# Fitting a nanobody to a carboxypeptidase-like regulatory domain

A serine in a surface loop of the target sits between two oppositely charged binder side chains, an aspartate and an arginine, and forms hydrogen bonds with both. The target is a carboxypeptidase-like regulatory domain-containing protein from Paraflavitalea, and the binder is a nanobody of 120 residues. All structures and binding effects described here are computed, not measured.

Target sequence: MIRKHALLLLMTVGILQLSWKAVTREERNSTTQQRRSQRTITGTILAAGESTPIEGVSVAVKGTKTVSGTQADGIYYIPVTEKDSILVFSHCDFDTLEVKLTAASEYNISLSRKKNQ

Starting nanobody: QVQLQESGGGSVQAGGSLRLSCVASGSISSIFLTDWYRQAPGKQRELVAGIFRSGTTNYGDFVKGRFTISRDNAKNTVYLQMDSLKPEDTAVYYCAARALLGPSKTEEYWGHGTQVTVSS

This is the structural model for those sequences.
Amino acid sequence: MIRKHALLLLMTVGILQLSWKAVTREERNSTTQQRRSQRTITGTILAAGESTPIEGVSVAVKGTKTVSGTQADGIYYIPVTEKDSILVFSHCDFDTLEVKLTAASEYNISLSRKKNQ
Amino acid sequence: QVQLQESGGGSVQAGGSLRLSCVASGSISSIFLTDWYRQAPGKQRELVAGIFRSGTTNYGDFVKGRFTISRDNAKNTVYLQMDSLKPEDTAVYYCAARALLGPSKTEEYWGHGTQVTVSS
Repeated sequence: MIRKHALLLLMTVGILQLSWKAVTREERNSTTQQRRSQRTITGTILAAGESTPIEGVSVAVKGTKTVSGTQADGIYYIPVTEKDSILVFSHCDFDTLEVKLTAASEYNISLSRKKNQ
Repeated sequence: QVQLQESGGGSVQAGGSLRLSCVASGSISSIFLTDWYRQAPGKQRELVAGIFRSGTTNYGDFVKGRFTISRDNAKNTVYLQMDSLKPEDTAVYYCAARALLGPSKTEEYWGHGTQVTVSS
């Protein structure tokens, strides 16, 4: 009687431990994949032909609502995921530029001033 | 602190070529942009060419493909290859570097300049 109950308890604990390990592994893998899918892009934006920093450049991830901007030094920081492929740089006085993302985390940009009429 | 030393200037006849070198030393790992500027007597300093740490380049409008900026990271040296030189290219050429020292903290360093003289 006691030997059968002890054997049943050991089997039940073993099954629960296996299920717990499987769930824990799946959770850990999902968390790891989510962490690896997000990174910060940085860079400096200068006026073409002048090498002067541009403040107030809008930096956007195309097809999303993710937006950042440049400070007075022309530097920006924008979070991206592995699904994100294009950054859009825009400013009212400069031509818009689209840049295709690669594995790099630093993208330095020269924007051309809009031509006057 | 960053120190920049230019070299390769001199005298050449119109149509000739020169290669300028800018060697950086000191705290060079923070440099994100190296530029060449020039200044002729009585004129304002103007951008000739710049190269980002990423390799992206930027040229002054007057260059029109005659000059090429490049970098050798092993030698911490930025080059300006100047071809098809004209008398109006006569100026002192300066190397400048911009370094990012912290969040929104940049510093700019300048070399002493090298004379380029183009005679007709």

Residues are numbered sequentially along each chain, not by an antibody scheme. The serine is target S51, and its partners are binder D35 and R98. Around them, the nanobody's three binding loops (CDRs) meet the target's strands: F32 and L33 of CDR1 lie on target T44 and L46 respectively, F52 of CDR2 on target L46 and N108, and L100 of CDR3 on target I75. Each variant is made from the best design so far, called the parent.

## 1. S54V

After S54V, the binder is predicted to lose affinity relative to the parent. In CDR2, S54 only grazes target E106 and N108, yet with valine the binder cannot be placed reliably on the target. A branched, nonpolar side chain may be poorly suited to these polar neighbors. Serine stays.

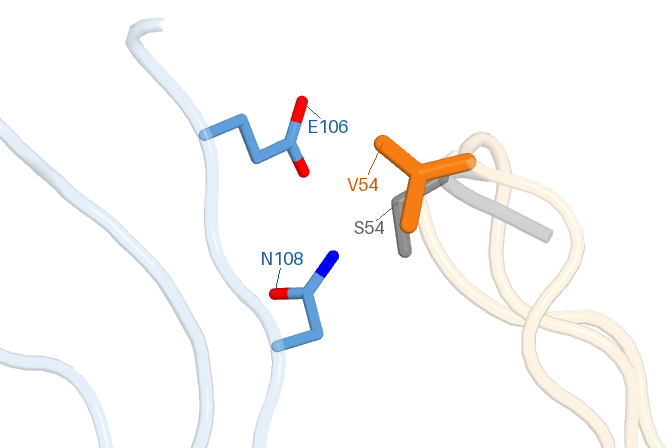
Binder mutation S54V beside target E106 and N108, with the old side chain in gray, the new one in orange and target residues in blue. Dashes in these pictures mark polar contacts in a single prediction; a bond that most other predictions lack is treated as absent in the text.

## 2. S104G

Relative to the parent, S104G makes the predicted interaction with the target much stronger. This CDR3 serine brushes target Q71 and D73, and glycine keeps only a light touch on D73. The contacts do not explain so large a gain, though glycine may let the loop adopt a backbone shape that is awkward for serine. This variant becomes the parent.

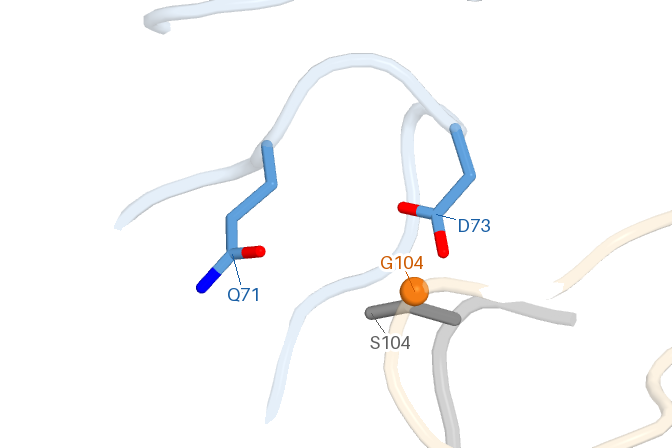
Binder mutation S104G, shown with target Q71 and D73.

## 3. F32Y

With F32Y on the binder, computed affinity rises above the parent's. The CDR1 ring exchanges its packing on target T44 for packing on target I75, while binder N58 loses a hydrogen bond to the backbone of target G49. The added hydroxyl has no evident bonding partner, so the benefit may come from seating the ring on a more hydrophobic residue. F32Y is carried forward with S104G.

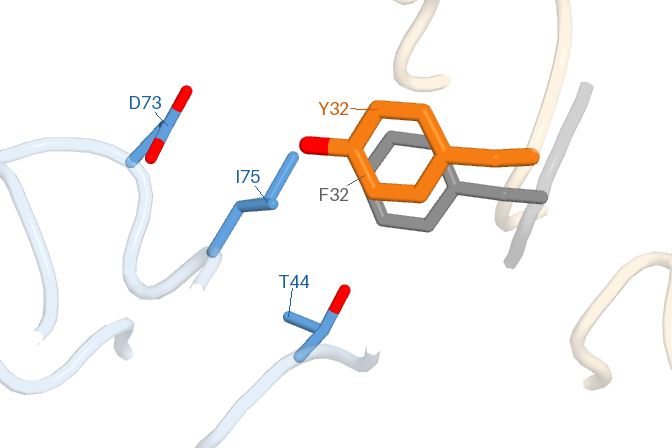
Binder mutation F32Y near target T44, D73 and I75.

## 4. L33I

Relative to the parent, L33I seems to disfavor formation of the modelled complex. L33 of CDR1 lightly touches target L46 and S51, and isoleucine adds only a glancing contact with target T44. These small differences do not account for the loss, although branching closer to the backbone could disturb the loop. Leucine is retained.

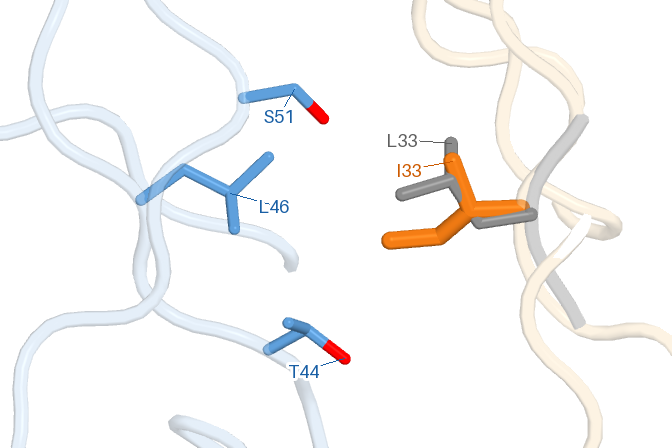
Binder mutation L33I with target T44, L46 and S51.

## 5. Y32G

The predicted affinity conferred by Y32G trails that of the parent by a wide margin. Removing the ring ends its packing on target I75, and glycine finds no lasting contact. Binder S54 also stops packing against target E106, as does binder T106 against target D73. New hydrogen bonds, from binder N58 to the target G49 backbone and from the binder G104 backbone to target D73, apparently cannot compensate. Y32 stays.

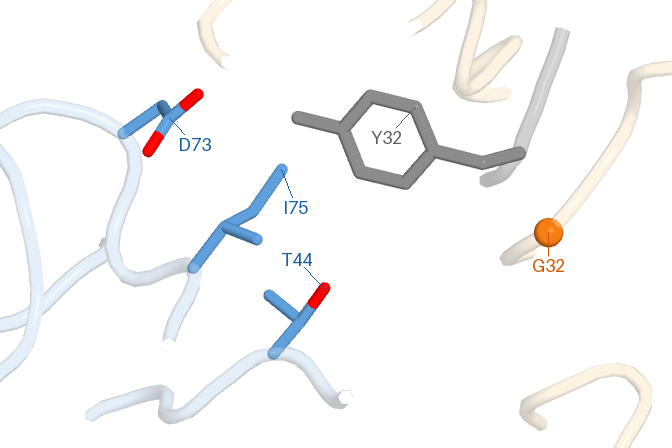
Binder mutation Y32G beside target T44, D73 and I75.

## 6. R98K

Following R98K, the complex is predicted to show severely impaired binding. R98 of CDR3 lies against target S51 and hydrogen bonds to both its backbone and its side chain. With lysine, no dependable binding arrangement emerges. Lysine preserves the positive charge, so the site probably needs arginine's flat guanidinium group, which offers several donors in one plane. The parent is kept.

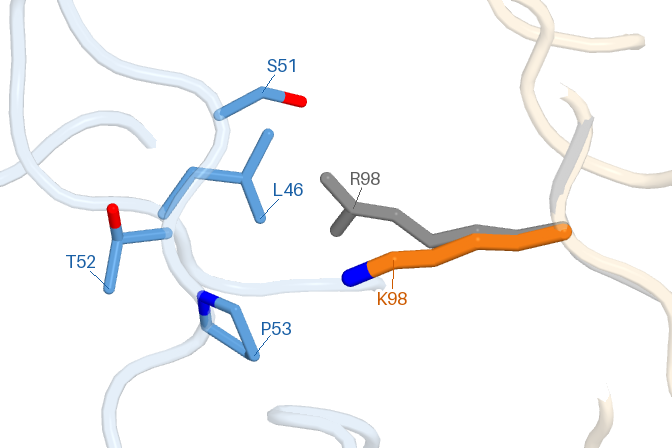
The R98K variant laid onto the parent's pose, with target L46, S51, T52 and P53.

## 7. L100G

After L100G, the binder is expected to show a large loss in affinity relative to the parent. L100 of CDR3 rests on target I75, whereas glycine holds no steady contact with the target. The mutation likely uncovers part of a hydrophobic patch and may also loosen the loop. It is discarded.

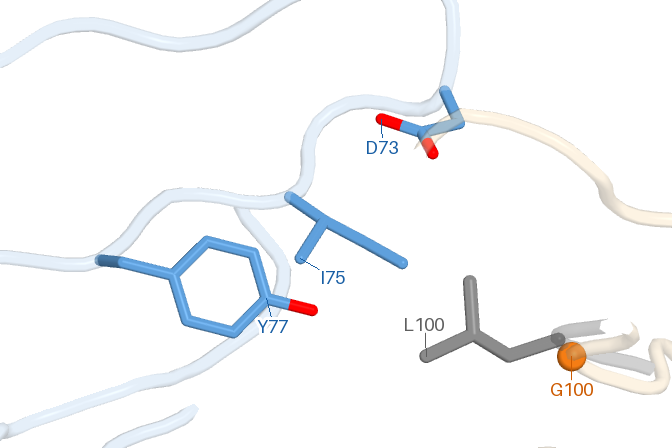
Binder mutation L100G near target D73, I75 and Y77.

## 8. T56Q

Compared with the parent, T56Q strengthens the predicted interaction. T56 of CDR2 simply packs against target N108. Glutamine keeps that packing and adds hydrogen bonds to the backbone and side chain of N108. Its longer reach, ending in an amide that can both donate and accept, plausibly explains the gain. T56Q joins F32Y and S104G in the parent.

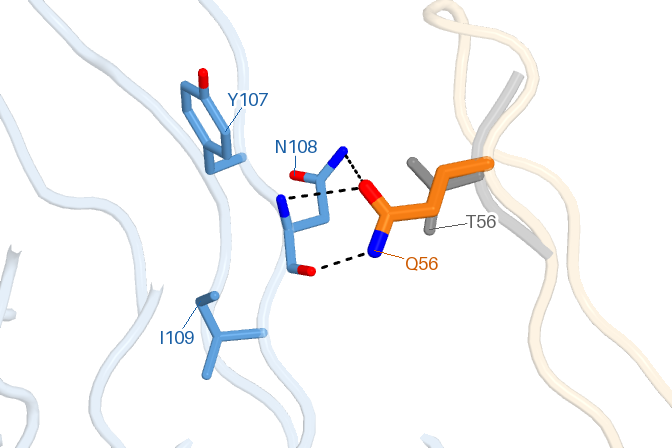
Binder mutation T56Q, with the old binder laid onto the new pose beside target Y107, N108 and I109.

## 9. F52Y

With F52Y on the binder, computed affinity falls below the parent's. In the parent, F52 of CDR2 spans target T44, L46 and N108, but tyrosine keeps only N108. The hydroxyl may be too bulky or too polar to let the ring lie against the other two. The substitution favored at position 32 is thus disfavored here, and F52 stays.

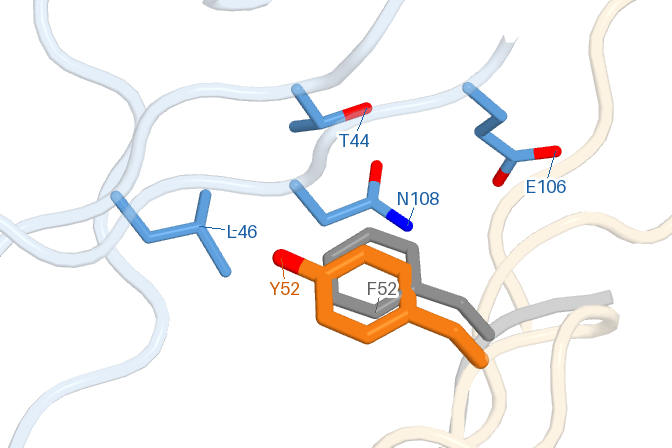
Binder mutation F52Y with target T44, L46, E106 and N108.

## 10. T106Y

Relative to the parent, T106Y is predicted to disfavor complex formation. Binder T106, in CDR3, packs against target D73, and tyrosine extends this contact to target P53 and A72. However, binder R98 loses its packing on target S51. The larger ring may gain surface at the expense of a more valuable interaction, and it is not adopted.

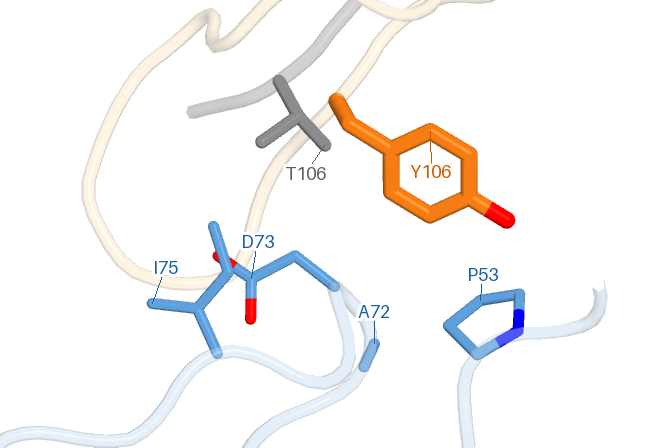
Binder mutation T106Y among target P53, A72, D73 and I75.

## 11. F52M

The modelled affinity conferred by F52M falls far short of the parent's. Phenylalanine lies across target T44, L46 and N108, while the methionine variant has no well-defined position on the target. Methionine is hydrophobic, but its flexible chain probably cannot reproduce the broad, rigid face of a ring. The parent stands.

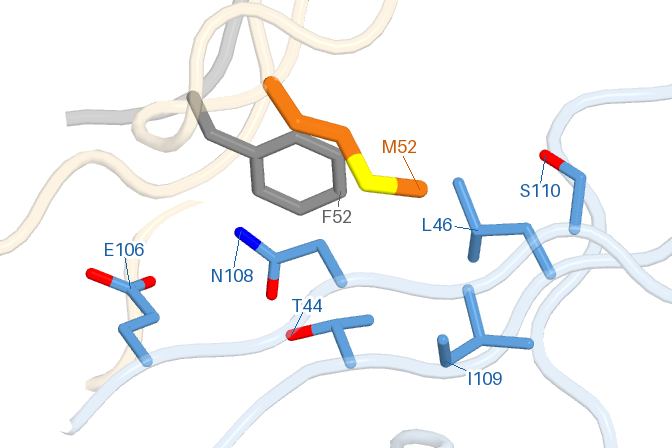
Binder mutation F52M with target T44, L46, E106, N108, I109 and S110.

## 12. R98M

Following R98M, the complex shows greatly impaired binding in the prediction. Methionine gives up arginine's hydrogen bonds and packing with target S51 and forms no persistent contact in return. Binder Q56 also loses its bond to the side chain of target N108, although binder N58 gains one to the backbone of target E50. A long side chain without donors appears insufficient, and R98 stays.

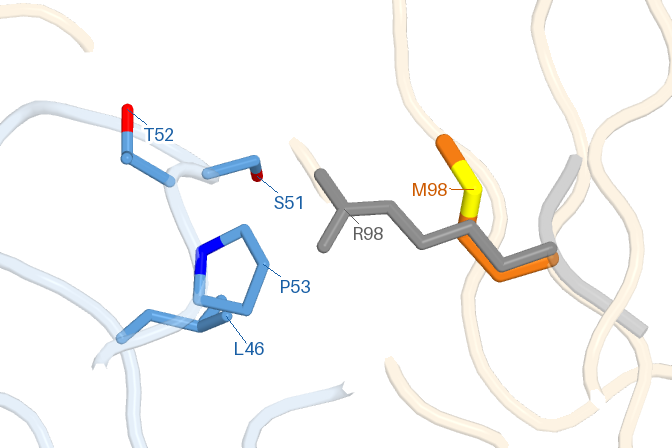
Binder mutation R98M beside target L46, S51, T52 and P53.

## 13. Y32W

After Y32W, the binder is predicted to have far less affinity than the parent. Tryptophan leaves target I75 and settles on target T44 and L46, and binder Q56 loses its hydrogen bond to the side chain of target N108. Aromatic character alone is apparently not enough, perhaps because the larger indole cannot fit where tyrosine sits. Tyrosine is kept.

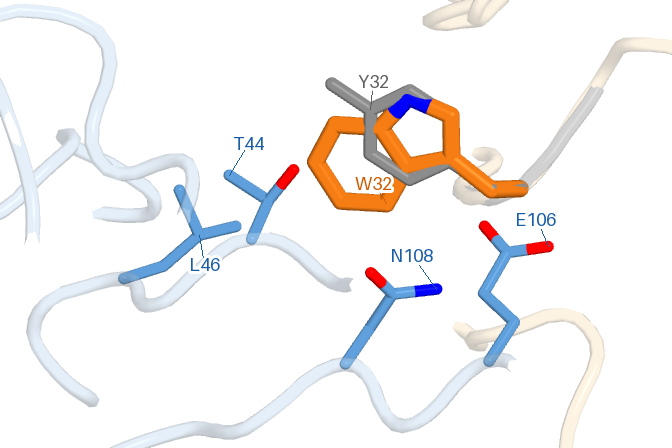
Binder mutation Y32W, with the old binder laid onto the new pose near target T44, L46, E106 and N108.

## 14. R98E

Relative to the parent, R98E makes the computed interaction much weaker. Arginine's hold on target S51 gives way to a complex too uncertain to interpret. Glutamate reverses the charge, but lysine and methionine also fare badly here, so the simplest shared explanation is loss of the guanidinium group. The mutation is set aside.

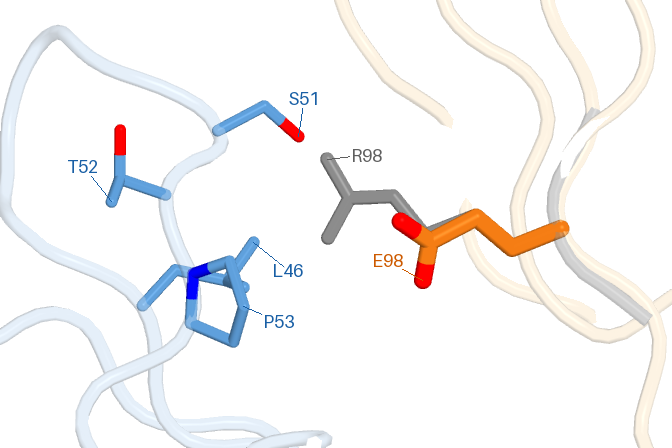
The R98E variant laid onto the parent's pose, with target L46, S51, T52 and P53.

## 15. F52I

With F52I on the binder, predicted affinity drops sharply from the parent's. No trustworthy binding geometry replaces the one in which phenylalanine covers target T44, L46 and N108. Isoleucine is shorter and branches near the backbone, so it probably cannot bridge these residues. F52 remains.

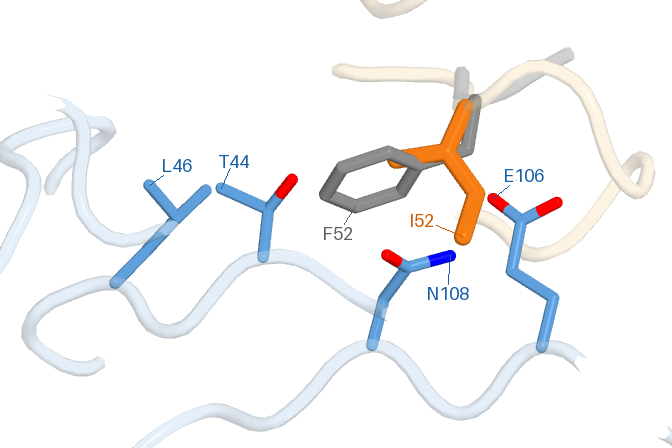
The F52I variant laid onto the parent's pose, with target T44, L46, E106 and N108.

## 16. L100M

Relative to the parent, L100M seems to leave predicted complex formation essentially unaffected. Methionine packs against target I75, as leucine does. Taken with the glycine variant, this suggests that position 100 needs nonpolar bulk but allows some freedom of shape. With no clear gain, the parent keeps leucine.

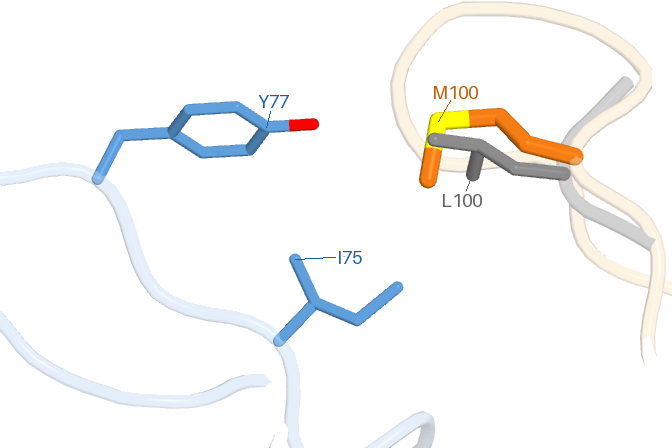
Binder mutation L100M beside target I75 and Y77.

## 17. F52L

The expected affinity conferred by F52L lags far behind the parent's. The ring that covers target T44, L46 and N108 is gone, and the binder's placement becomes uncertain. Leucine behaves like methionine and isoleucine here, reinforcing the inference that this surface requires a flat ring as well as hydrophobicity. The parent is unchanged.

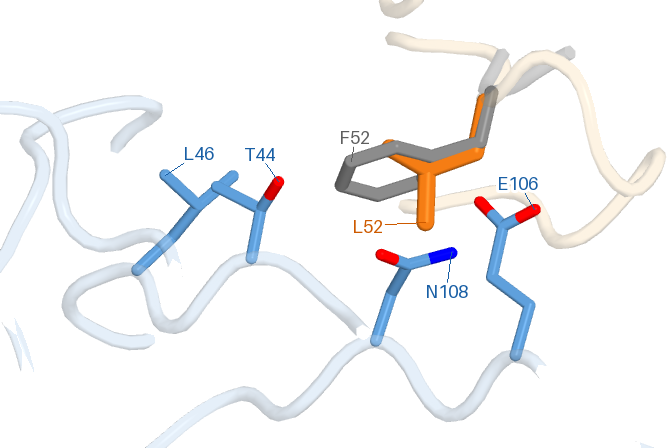
The F52L variant laid onto the parent's pose, with target T44, L46, E106 and N108.

## 18. Y32L

Following Y32L, the modelled complex shows much poorer binding. Tyrosine packs against target I75, whereas leucine only skims target T44 and I75. Binder R53 gains a salt bridge with target E106 and binder N58 bonds to the backbone of target E50, but binder R98 loses its packing on target S51. As with glycine, new polar contacts elsewhere seem unable to replace the ring. Y32 is retained.

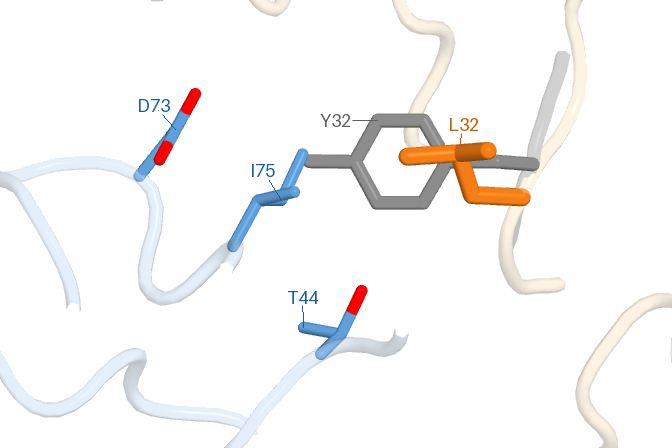
Binder mutation Y32L near target T44, D73 and I75.

## The resulting design

The best design carries F32Y, T56Q and S104G, and it is predicted to bind far better than the starting nanobody, with a confidently modelled interface.

Final sequence: QVQLQESGGGSVQAGGSLRLSCVASGSISSIYLTDWYRQAPGKQRELVAGIFRSGQTNYGDFVKGRFTISRDNAKNTVYLQMDSLKPEDTAVYYCAARALLGPGKTEEYWGHGTQVTVSS

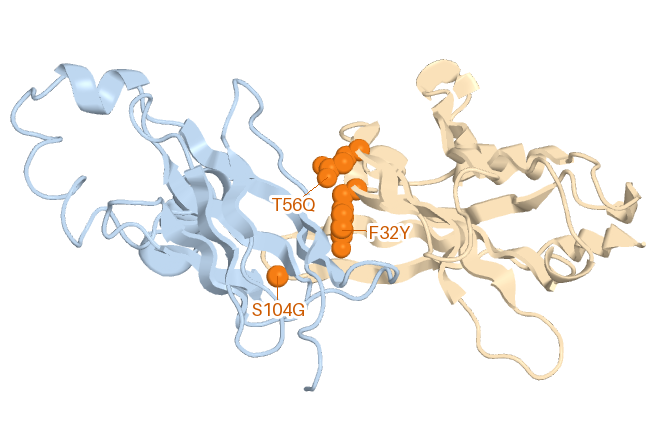
The whole final complex, with the target in pale blue, the binder in pale orange and the side chains that differ from the start as orange spheres.

## What this target wants from a binder

On the target's strands, the predictions favor packing by side chains of particular shapes. Target I75 is best met by tyrosine at binder position 32, together with leucine or methionine at 100. The surface formed by target T44, L46 and N108 prefers phenylalanine at binder position 52 over every alternative tried.

For hydrogen bonding, the predictions favor side chains that engage both the backbone and the side chain of one target residue: binder R98 for target S51, and binder Q56 for target N108. Binder D35 and S54 add bonds to those same two residues respectively. Binder L47, in the framework, lies against target E50 and S51, and binder N58 bonds to target S110, though no variant tests positions 35, 47 or 58. Elsewhere on the binder, glycine is preferred to serine at 104, serine to valine at 54, threonine to tyrosine at 106, and leucine to isoleucine at 33.

The predictions most strongly disfavor replacing binder R98, putting an aliphatic side chain at 52, removing the side chain at 32 or 100, and exchanging Y32 for leucine or tryptophan. They favor keeping the hold on target S51, I75 and N108 intact over gaining new contacts at its expense.